Mutating a minibinder against a RelE/ParE family toxin

The target, a type II toxin-antitoxin system RelE/ParE family toxin from Gammaproteobacteria: MRKFAFVSTAAEREYKDLPQDVQDDFGKDLRRIQYGQDPVRPIKSLTDSVGAGAIELIINGSPAFRCVYVAKYADMVVVLHSFVKTTNRSDRHAMQVAEDRLKELKLELRKMGYRV

The starting design, an 83-residue helical minibinder: MSKEEKEELEKMQSELLEMLVKNIDLGKPLSSFQLTLLLGLFGDYKSIKKKIKKAIKKNPEDKEKYEHILKNAKEAAEEREKQ

Computed backbone of the complex, before any changes:
């Protein structure tokens, strides 16, 4: 079983600000991923926009929700960024946030003795 | 939680504390990442405190390092409760 973390308290706050049913649905999939299983929610690979191993969990609807995580580093599942997707907001900002946080995660893991 | 899951969790908790102690800088607080990892793996401050007290008994030479982790965990747990 992989360990689970948020990359920062800011990332944790974002996730906990989601509606409780959304937190529960993403949480079930994050737990599946901790056990090496596939999520049941739709996913999107974010390799080109965020970096290697970055994946977006998707909940469709009005509003829609997203949770960006990585699972390839240091035997961990790490949530980078969670957000509400609106028709008036570009994903470009959210992808930039997630990319910056993946870079932060790699620096943090190196400080802790991991080879990333 | 199954017996195997509980044993695996306790192993991960011990390994995290050992790694934090090995790489600790007493001049700096734990990072936001380290704190979310620690609080997430243990669940609450009470569980962290219990495990650290046992670790100090086993490794009294590392007492100052474990106390640094515990102080940072207490502050982070208190900040969580304000939100």
């Amino acid at each position: 079983m992989r360990k689970f973390a948020f990359v920062s308290t800011a990332a944790e706050r974002e996730y906990k600000d989601l509606p409780q049913d959304v937190q529960d649905d993403f949480g079930k999939d994050l737990r599946r991923i901790q056990y090496g299983q596939d999520p049941v929610r739709p996913i999107k690979s974010l390799t080109d926009s965020v970096g290697a191993g970055a994946i977006e969990l998707i909940i469709n609807g009005s509003p829609a929700f997203r949770c960006v995580y990585v699972a390839k580093y240091a035997d961990m599942v790490v949530v980078l960024h969670s957000f509400v997707k609106t028709t008036n907001r570009s994903d470009r900002h959210a992808m930039q946030v997630a990319e910056d946080r993946l870079k932060e995660l790699k620096l943090e893991l190196r400080k802790m003795g991991y080879r990333v | 939680m199954s017996k195997e899951e509980k044993e695996e969790l306790e192993k991960m908790q011990s390994e995290l504390l050992e790694m934090l102690v090995k790489n600790i800088d007493l001049g700096k607080p734990l990072s936001s990442f380290q704190l979310t990892l620690l609080l997430g793996l243990f669940g609450d401050y009470k569980s962290i405190k219990k495990k650290i007290k046992k670790a100090i008994k086993k490794n009294p030479e590392d007492k100052e390092k474990y106390e640094h982790i515990l102080k940072n965990a207490k502050e982070a747990a208190e900040e969580r409760e304000k939100q």

The site comprised the target's N-terminal stretch, including the strand from Lys3 to Phe6, and a largely nonpolar patch formed by target Met76, Val78 and the helix carrying Leu105, Leu109 and Met112. Binder helix 2 lay along the strand and placed Phe33 in the patch, while helix 1 reached target Met1, Met112 and Tyr114.

Nothing here was measured: the structures were computed, and each effect on binding was judged from a prediction model's score for the interface. Each mutant was made from, and compared with, the best design so far, called the parent. Mutations and unlabelled residues belong to the binder.

1. S32E scored about level with the parent and was not kept. In helix 2, Ser32 had touched target Ser8 and hydrogen-bonded to both the backbone and side chain of target Thr9. Glutamate kept the backbone bond but exchanged the other for packing against the same threonine, apparently an even trade.

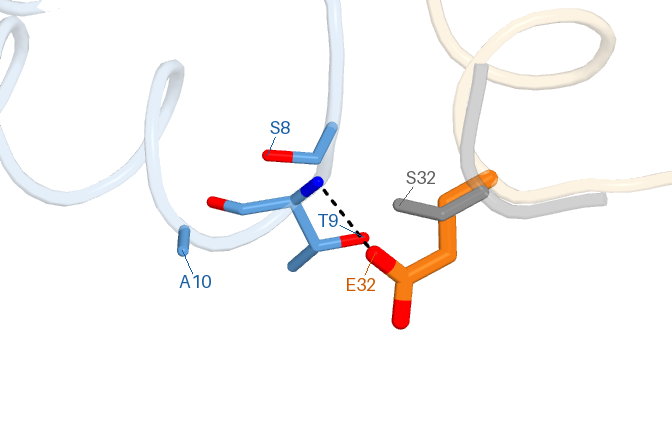
S32E beside target Ser8, Thr9 and Ala10, with the old side chain in gray, the new one in orange and target residues in blue. In every panel, a dashed line is a polar contact in that particular model; only those that persist from model to model count as bonds in the text.

2. M12E+S32D+T36S was inferior by the score. Met12 in helix 1 had rested on target Lys3, which glutamate only grazed. In helix 2, Asp32 lost the bond to the target Thr9 backbone, and Ser36 kept threonine's bond to the target Phe6 backbone without its packing. Helix 1 also lost hydrogen bonds to target Met1 and Tyr35. The thinner interface probably explained the decline, though no single mutation could be blamed.

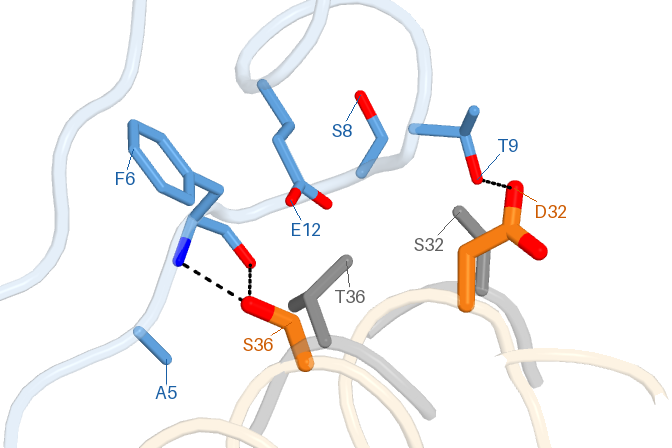
T36S and S32D near target Phe6, Ser8 and Thr9.

3. G27N+T36S+S47E was superior by the score and became the parent. Ser36 still bonded to the target Phe6 backbone and now packed against target Ala5, while Leu37 gained contact with target Met112. Positions 27, in a loop, and 47, in helix 3, had no lasting contact with the target before or after. Serine's hydroxyl evidently sufficed for the backbone bond, but the source of the gain remained unresolved.

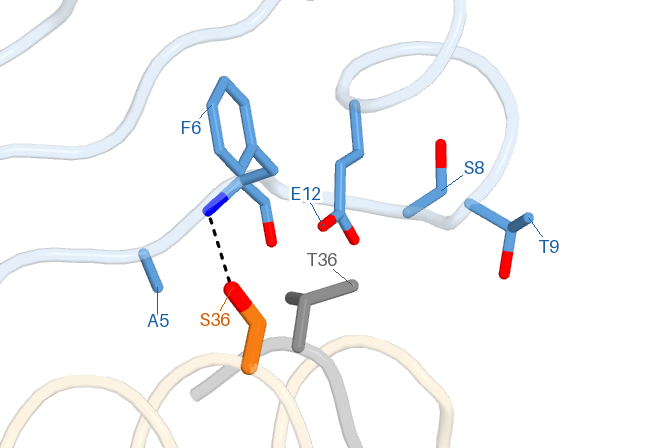
T36S with target Ala5, Phe6, Ser8 and Thr9.

4. The score placed M12V+M19Y+L20V, all in helix 1, far below the parent. Val12 touched target Lys3 instead of target Met1. Tyr19 kept methionine's contact with target Met112 and added a hydrogen bond to target Glu108, while Val20 lost leucine's faint touch on target Met112. These contacts hardly explained so large a drop. Valine is a poor helix former, so the paired valines may have unsettled the helix.

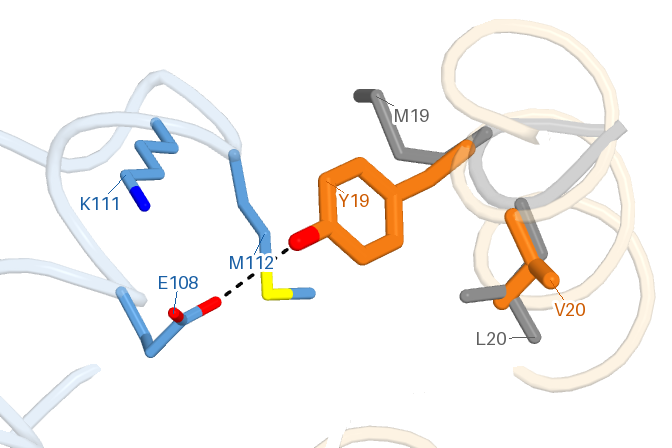
M19Y and L20V near target Glu108, Lys111 and Met112, with the old binder superimposed on the new pose.

5. M12I+N23L+F33M proved far inferior by the score. Phe33 had nestled among target Ala5, Val7, Val78, Leu105, Glu108, Leu109 and Met112; methionine no longer reached target Ala5, Val78, Leu109 or Met112. In helix 1, Leu23 gave up asparagine's bond to the target Met112 backbone, and position 12 moved from target Met1 to target Tyr114 as the binder shifted. Losing the aromatic anchor was a plausible cause, although it was not tested alone.

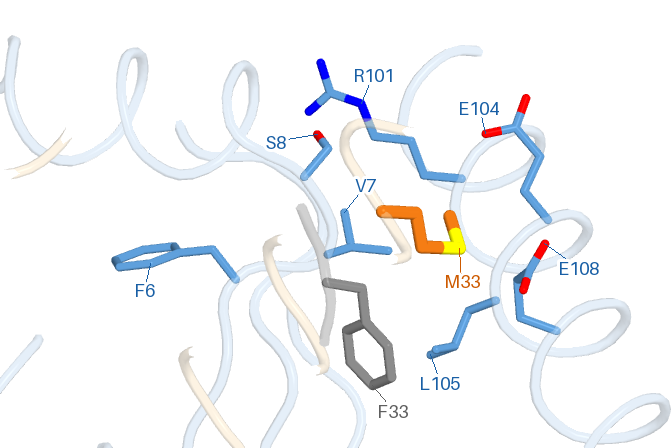
F33M among target Val7, Glu104, Leu105 and Glu108.

6. G40S was superior by the score and was carried forward. Gly40 in helix 2 had made no stable contact, whereas serine packed against target Phe4 and hydrogen-bonded to its backbone. As the only mutation, it earned the credit. A small hydroxyl side chain probably suited the exposed backbone of the strand, extending the bonding that Ser36 provided a helical turn away.

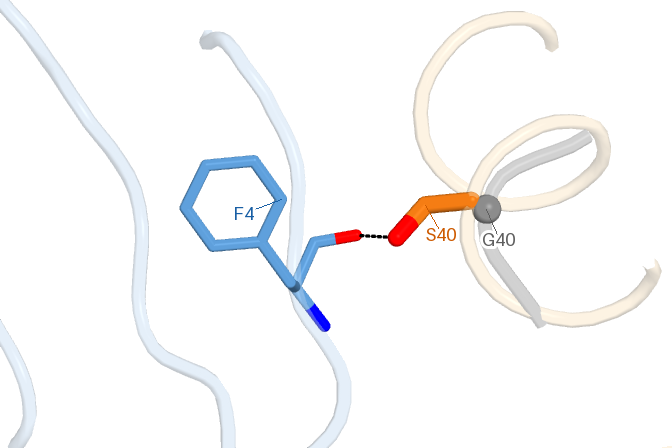
G40S next to target Phe4.

7. M19R+S32E gave a superior score and became the new parent. Arginine preserved methionine's packing against target Met112 and Tyr114, and added hydrogen bonds to the former's backbone and the latter's side chain. Its long stem and polar tip can do both jobs. Glu32 added packing and a side-chain bond with target Thr9. Since S32E alone had been neutral, Arg19 was the likelier contributor, though that comparison involved an earlier parent.

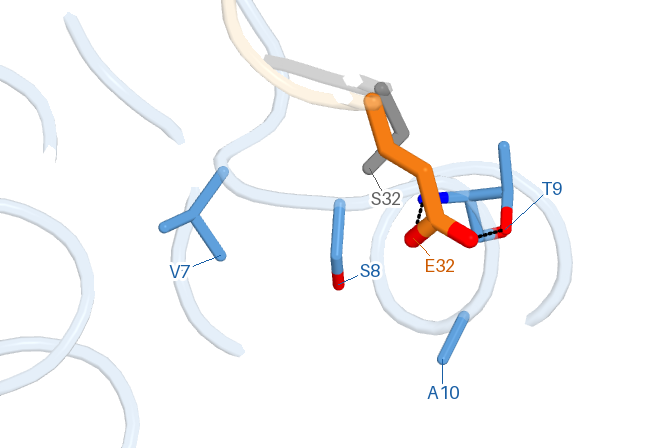
S32E alongside target Val7, Ser8, Thr9 and Ala10.

8. By the score, R19L+L41Y was far inferior. Leu19 retained only the contact with target Met112, losing arginine's hydrogen bonds and its hold on target Tyr114. In helix 2, Tyr41 lay against target Lys3 as leucine had and added a bond to the target Phe4 backbone, but Phe33 lost contact with target Ala5, and Gln34 with target Met112. Both the missing arginine and the bulkier ring may have contributed.

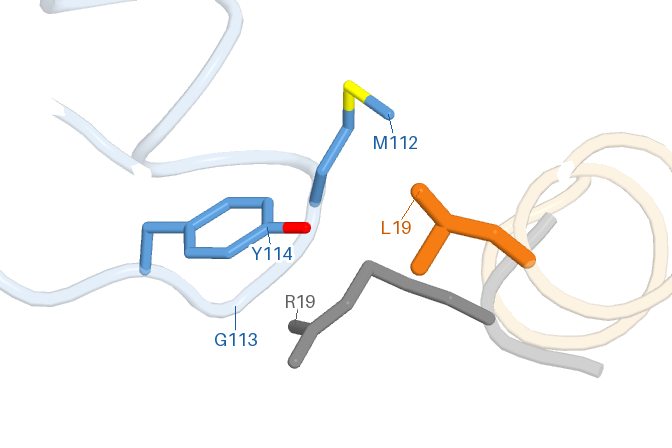
R19L beside target Met112, Gly113 and Tyr114.

9. L70A left the score essentially unchanged, and the parent stayed. Neither leucine nor alanine at this helix 4 position made steady contact with the target, consistent with the lack of effect.

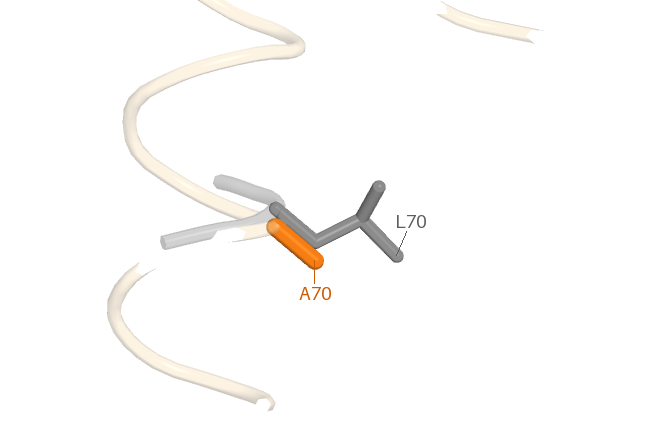
L70A, with no target residue near enough to draw.

10. N23T was on a par with the parent and was not adopted. Threonine kept the packing against target Met112 but lost asparagine's hydrogen bond to its backbone. That bond seemed dispensable here, perhaps because Arg19 also bonded to that residue's backbone.

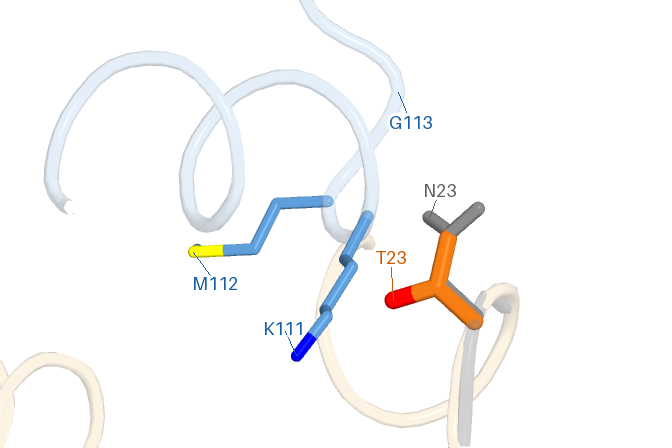
N23T near target Lys111, Met112 and Gly113.

11. E8V made no appreciable difference to the score and was set aside. Glu8 in helix 1 had hydrogen-bonded to the backbone of target Met1, while valine made no lasting contact. Chain ends are often mobile, which may be why this bond counted for little.

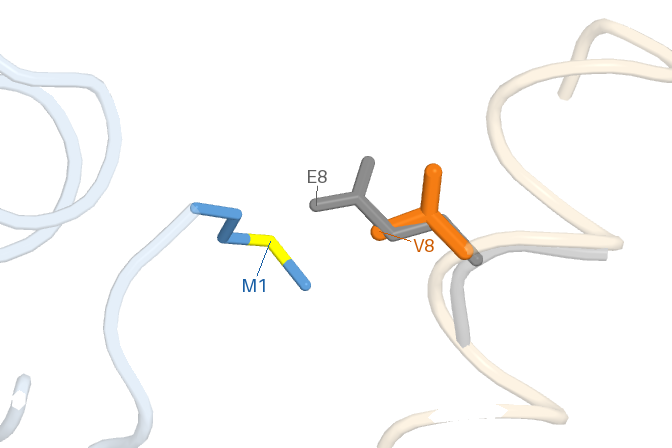
E8V beside target Met1.

12. M12L+R19L+S36A came out far inferior by the score. Leu12 kept contact with target Lys3 but not target Met1. Leu19 still lay against target Met112 and Tyr114, without arginine's hydrogen bonds. Ala36, lacking a hydroxyl, lost the bond to the target Phe6 backbone, and Ser40 stopped packing against target Phe4. Together, these changes suggested that nonpolar contact could not replace the lost bonds.

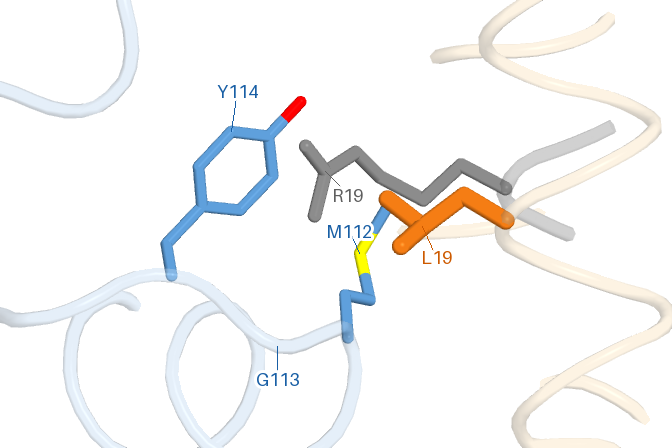
R19L with target Met112, Gly113 and Tyr114.

13. R19L+L37I was inferior to the parent by the score. Leu19 again kept the packing and lost the hydrogen bonds. In helix 2, Leu37 had spanned target Lys3, Ala5, Met76 and Met112, but isoleucine, which branches nearer the backbone, reached only the methionines. Arg80 in helix 4 also came close to the like charge of target Lys16. Either mutation could have been responsible.

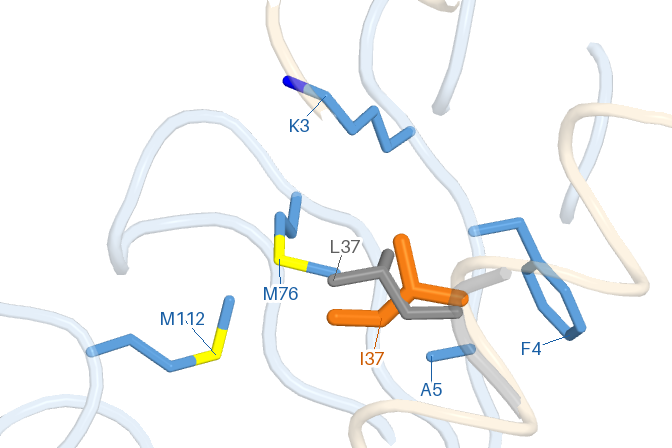
L37I among target Lys3, Ala5, Met76 and Met112.

14. R19T+S36M+S40L yielded a far inferior score. The short Thr19 touched only target Met112. Met36 packed against target Phe6 and Glu12, and Leu40 against target Ala5, but the serines' bonds to the strand were gone, as were arginine's bonds. Phe33 also lost target Val78, and Leu37 lost target Lys3, hinting that the larger side chains disturbed the seating of helix 2.

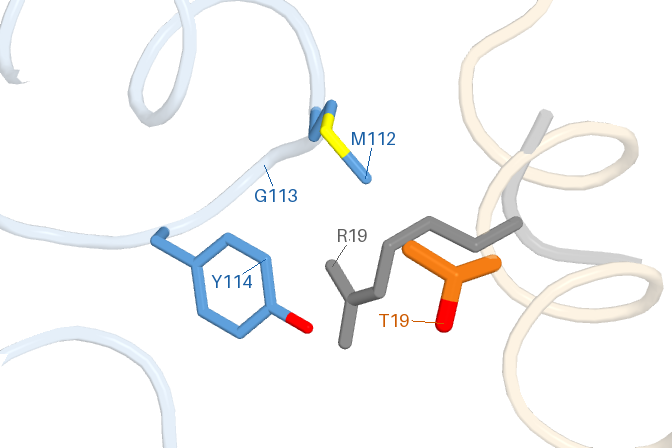
R19T near target Met112, Gly113 and Tyr114.

15. L41F was far inferior by the score. Phenylalanine rested on target Lys3 just as leucine had, but Glu8 and Met12 lost their contacts with target Met1, and Arg80 approached target Lys16. The local contacts did not explain the size of the drop. Taken with the earlier tyrosine mutant, it suggested that an aromatic ring fitted poorly at position 41.

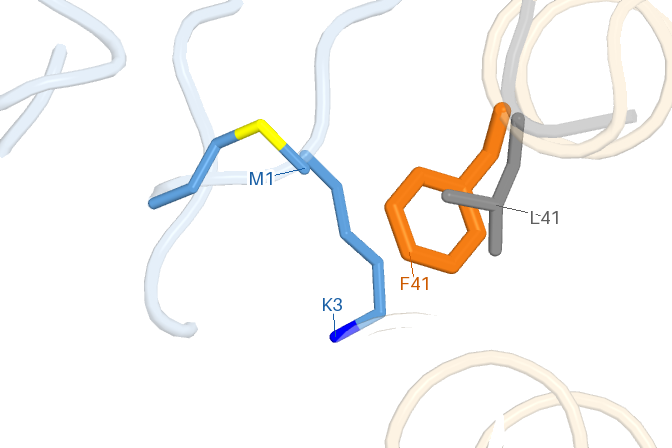
L41F beside target Met1 and Lys3.

16. With N23W the score held about steady, so the parent was retained. Tryptophan preserved the packing and backbone bond with target Met112 and also reached target Gly113, while Leu37 lost its contact with target Met112. Position 23 appeared to have room for very different side chains.

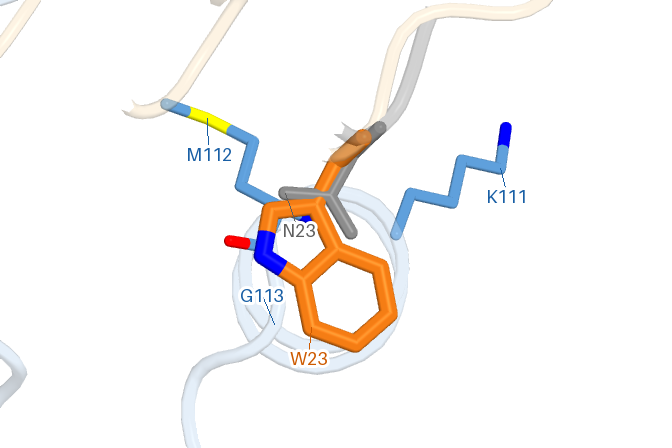
N23W with target Lys111, Met112 and Gly113.

17. M12E+E32Q+F33W was inferior by the score. Trp33 kept all of phenylalanine's partners and added target Met76. However, Glu12 lost methionine's contact with target Met1, Gln32 bonded to target Thr9 without packing against it, and Arg19 lost its bond to target Tyr114. The larger ring may have displaced its neighbours, or the altered charges may have been unfavourable; this mutant could not separate the possibilities.

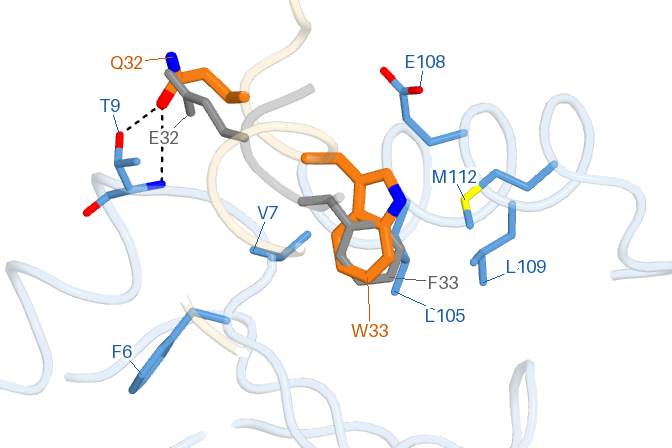
F33W and E32Q among target Val7, Thr9, Leu105, Leu109 and Met112.

The best design overall was mutant 7, which carried M19R+G27N+S32E+T36S+G40S+S47E. It was far superior to the start by the score, and its interface was predicted with confidence.

Its sequence: MSKEEKEELEKMQSELLERLVKNIDLNKPLSEFQLSLLLSLFGDYKEIKKKIKKAIKKNPEDKEKYEHILKNAKEAAEEREKQ

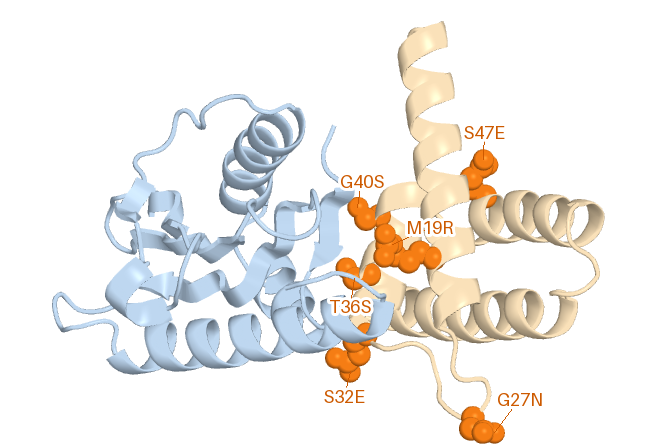
The whole final complex, with the target in pale blue, the binder in pale orange and side chains that differ from the start as orange spheres.

For this target, the predictions favored a binder whose helix 2 combined nonpolar packing with hydrogen bonds to the target backbone. Phe33 filled the patch around target Val78, Leu105 and Leu109, Leu37 bridged the strand and the nearby methionines, and Leu41 lay against target Lys3. Small hydroxyl side chains at 36 and 40 bonded to the backbone of target Phe6 and Phe4, with Ser40 the only gain traced to a single mutation. In helix 1, the favored design had arginine at 19, able both to pack and to hydrogen-bond at target Met112 and Tyr114. Glu32 at target Thr9, Ser31 at target Glu108 and a salt bridge from Arg80 to target Glu12 supplied a polar rim, while positions 8, 23 and 70 tolerated the single mutations tried.

The predictions argued most directly against an aromatic ring at 41. On the weaker evidence of combined mutations, they also disfavored nonpolar residues at 36 and 40, and the replacements tried for Met12, Arg19, Phe33 and Leu37.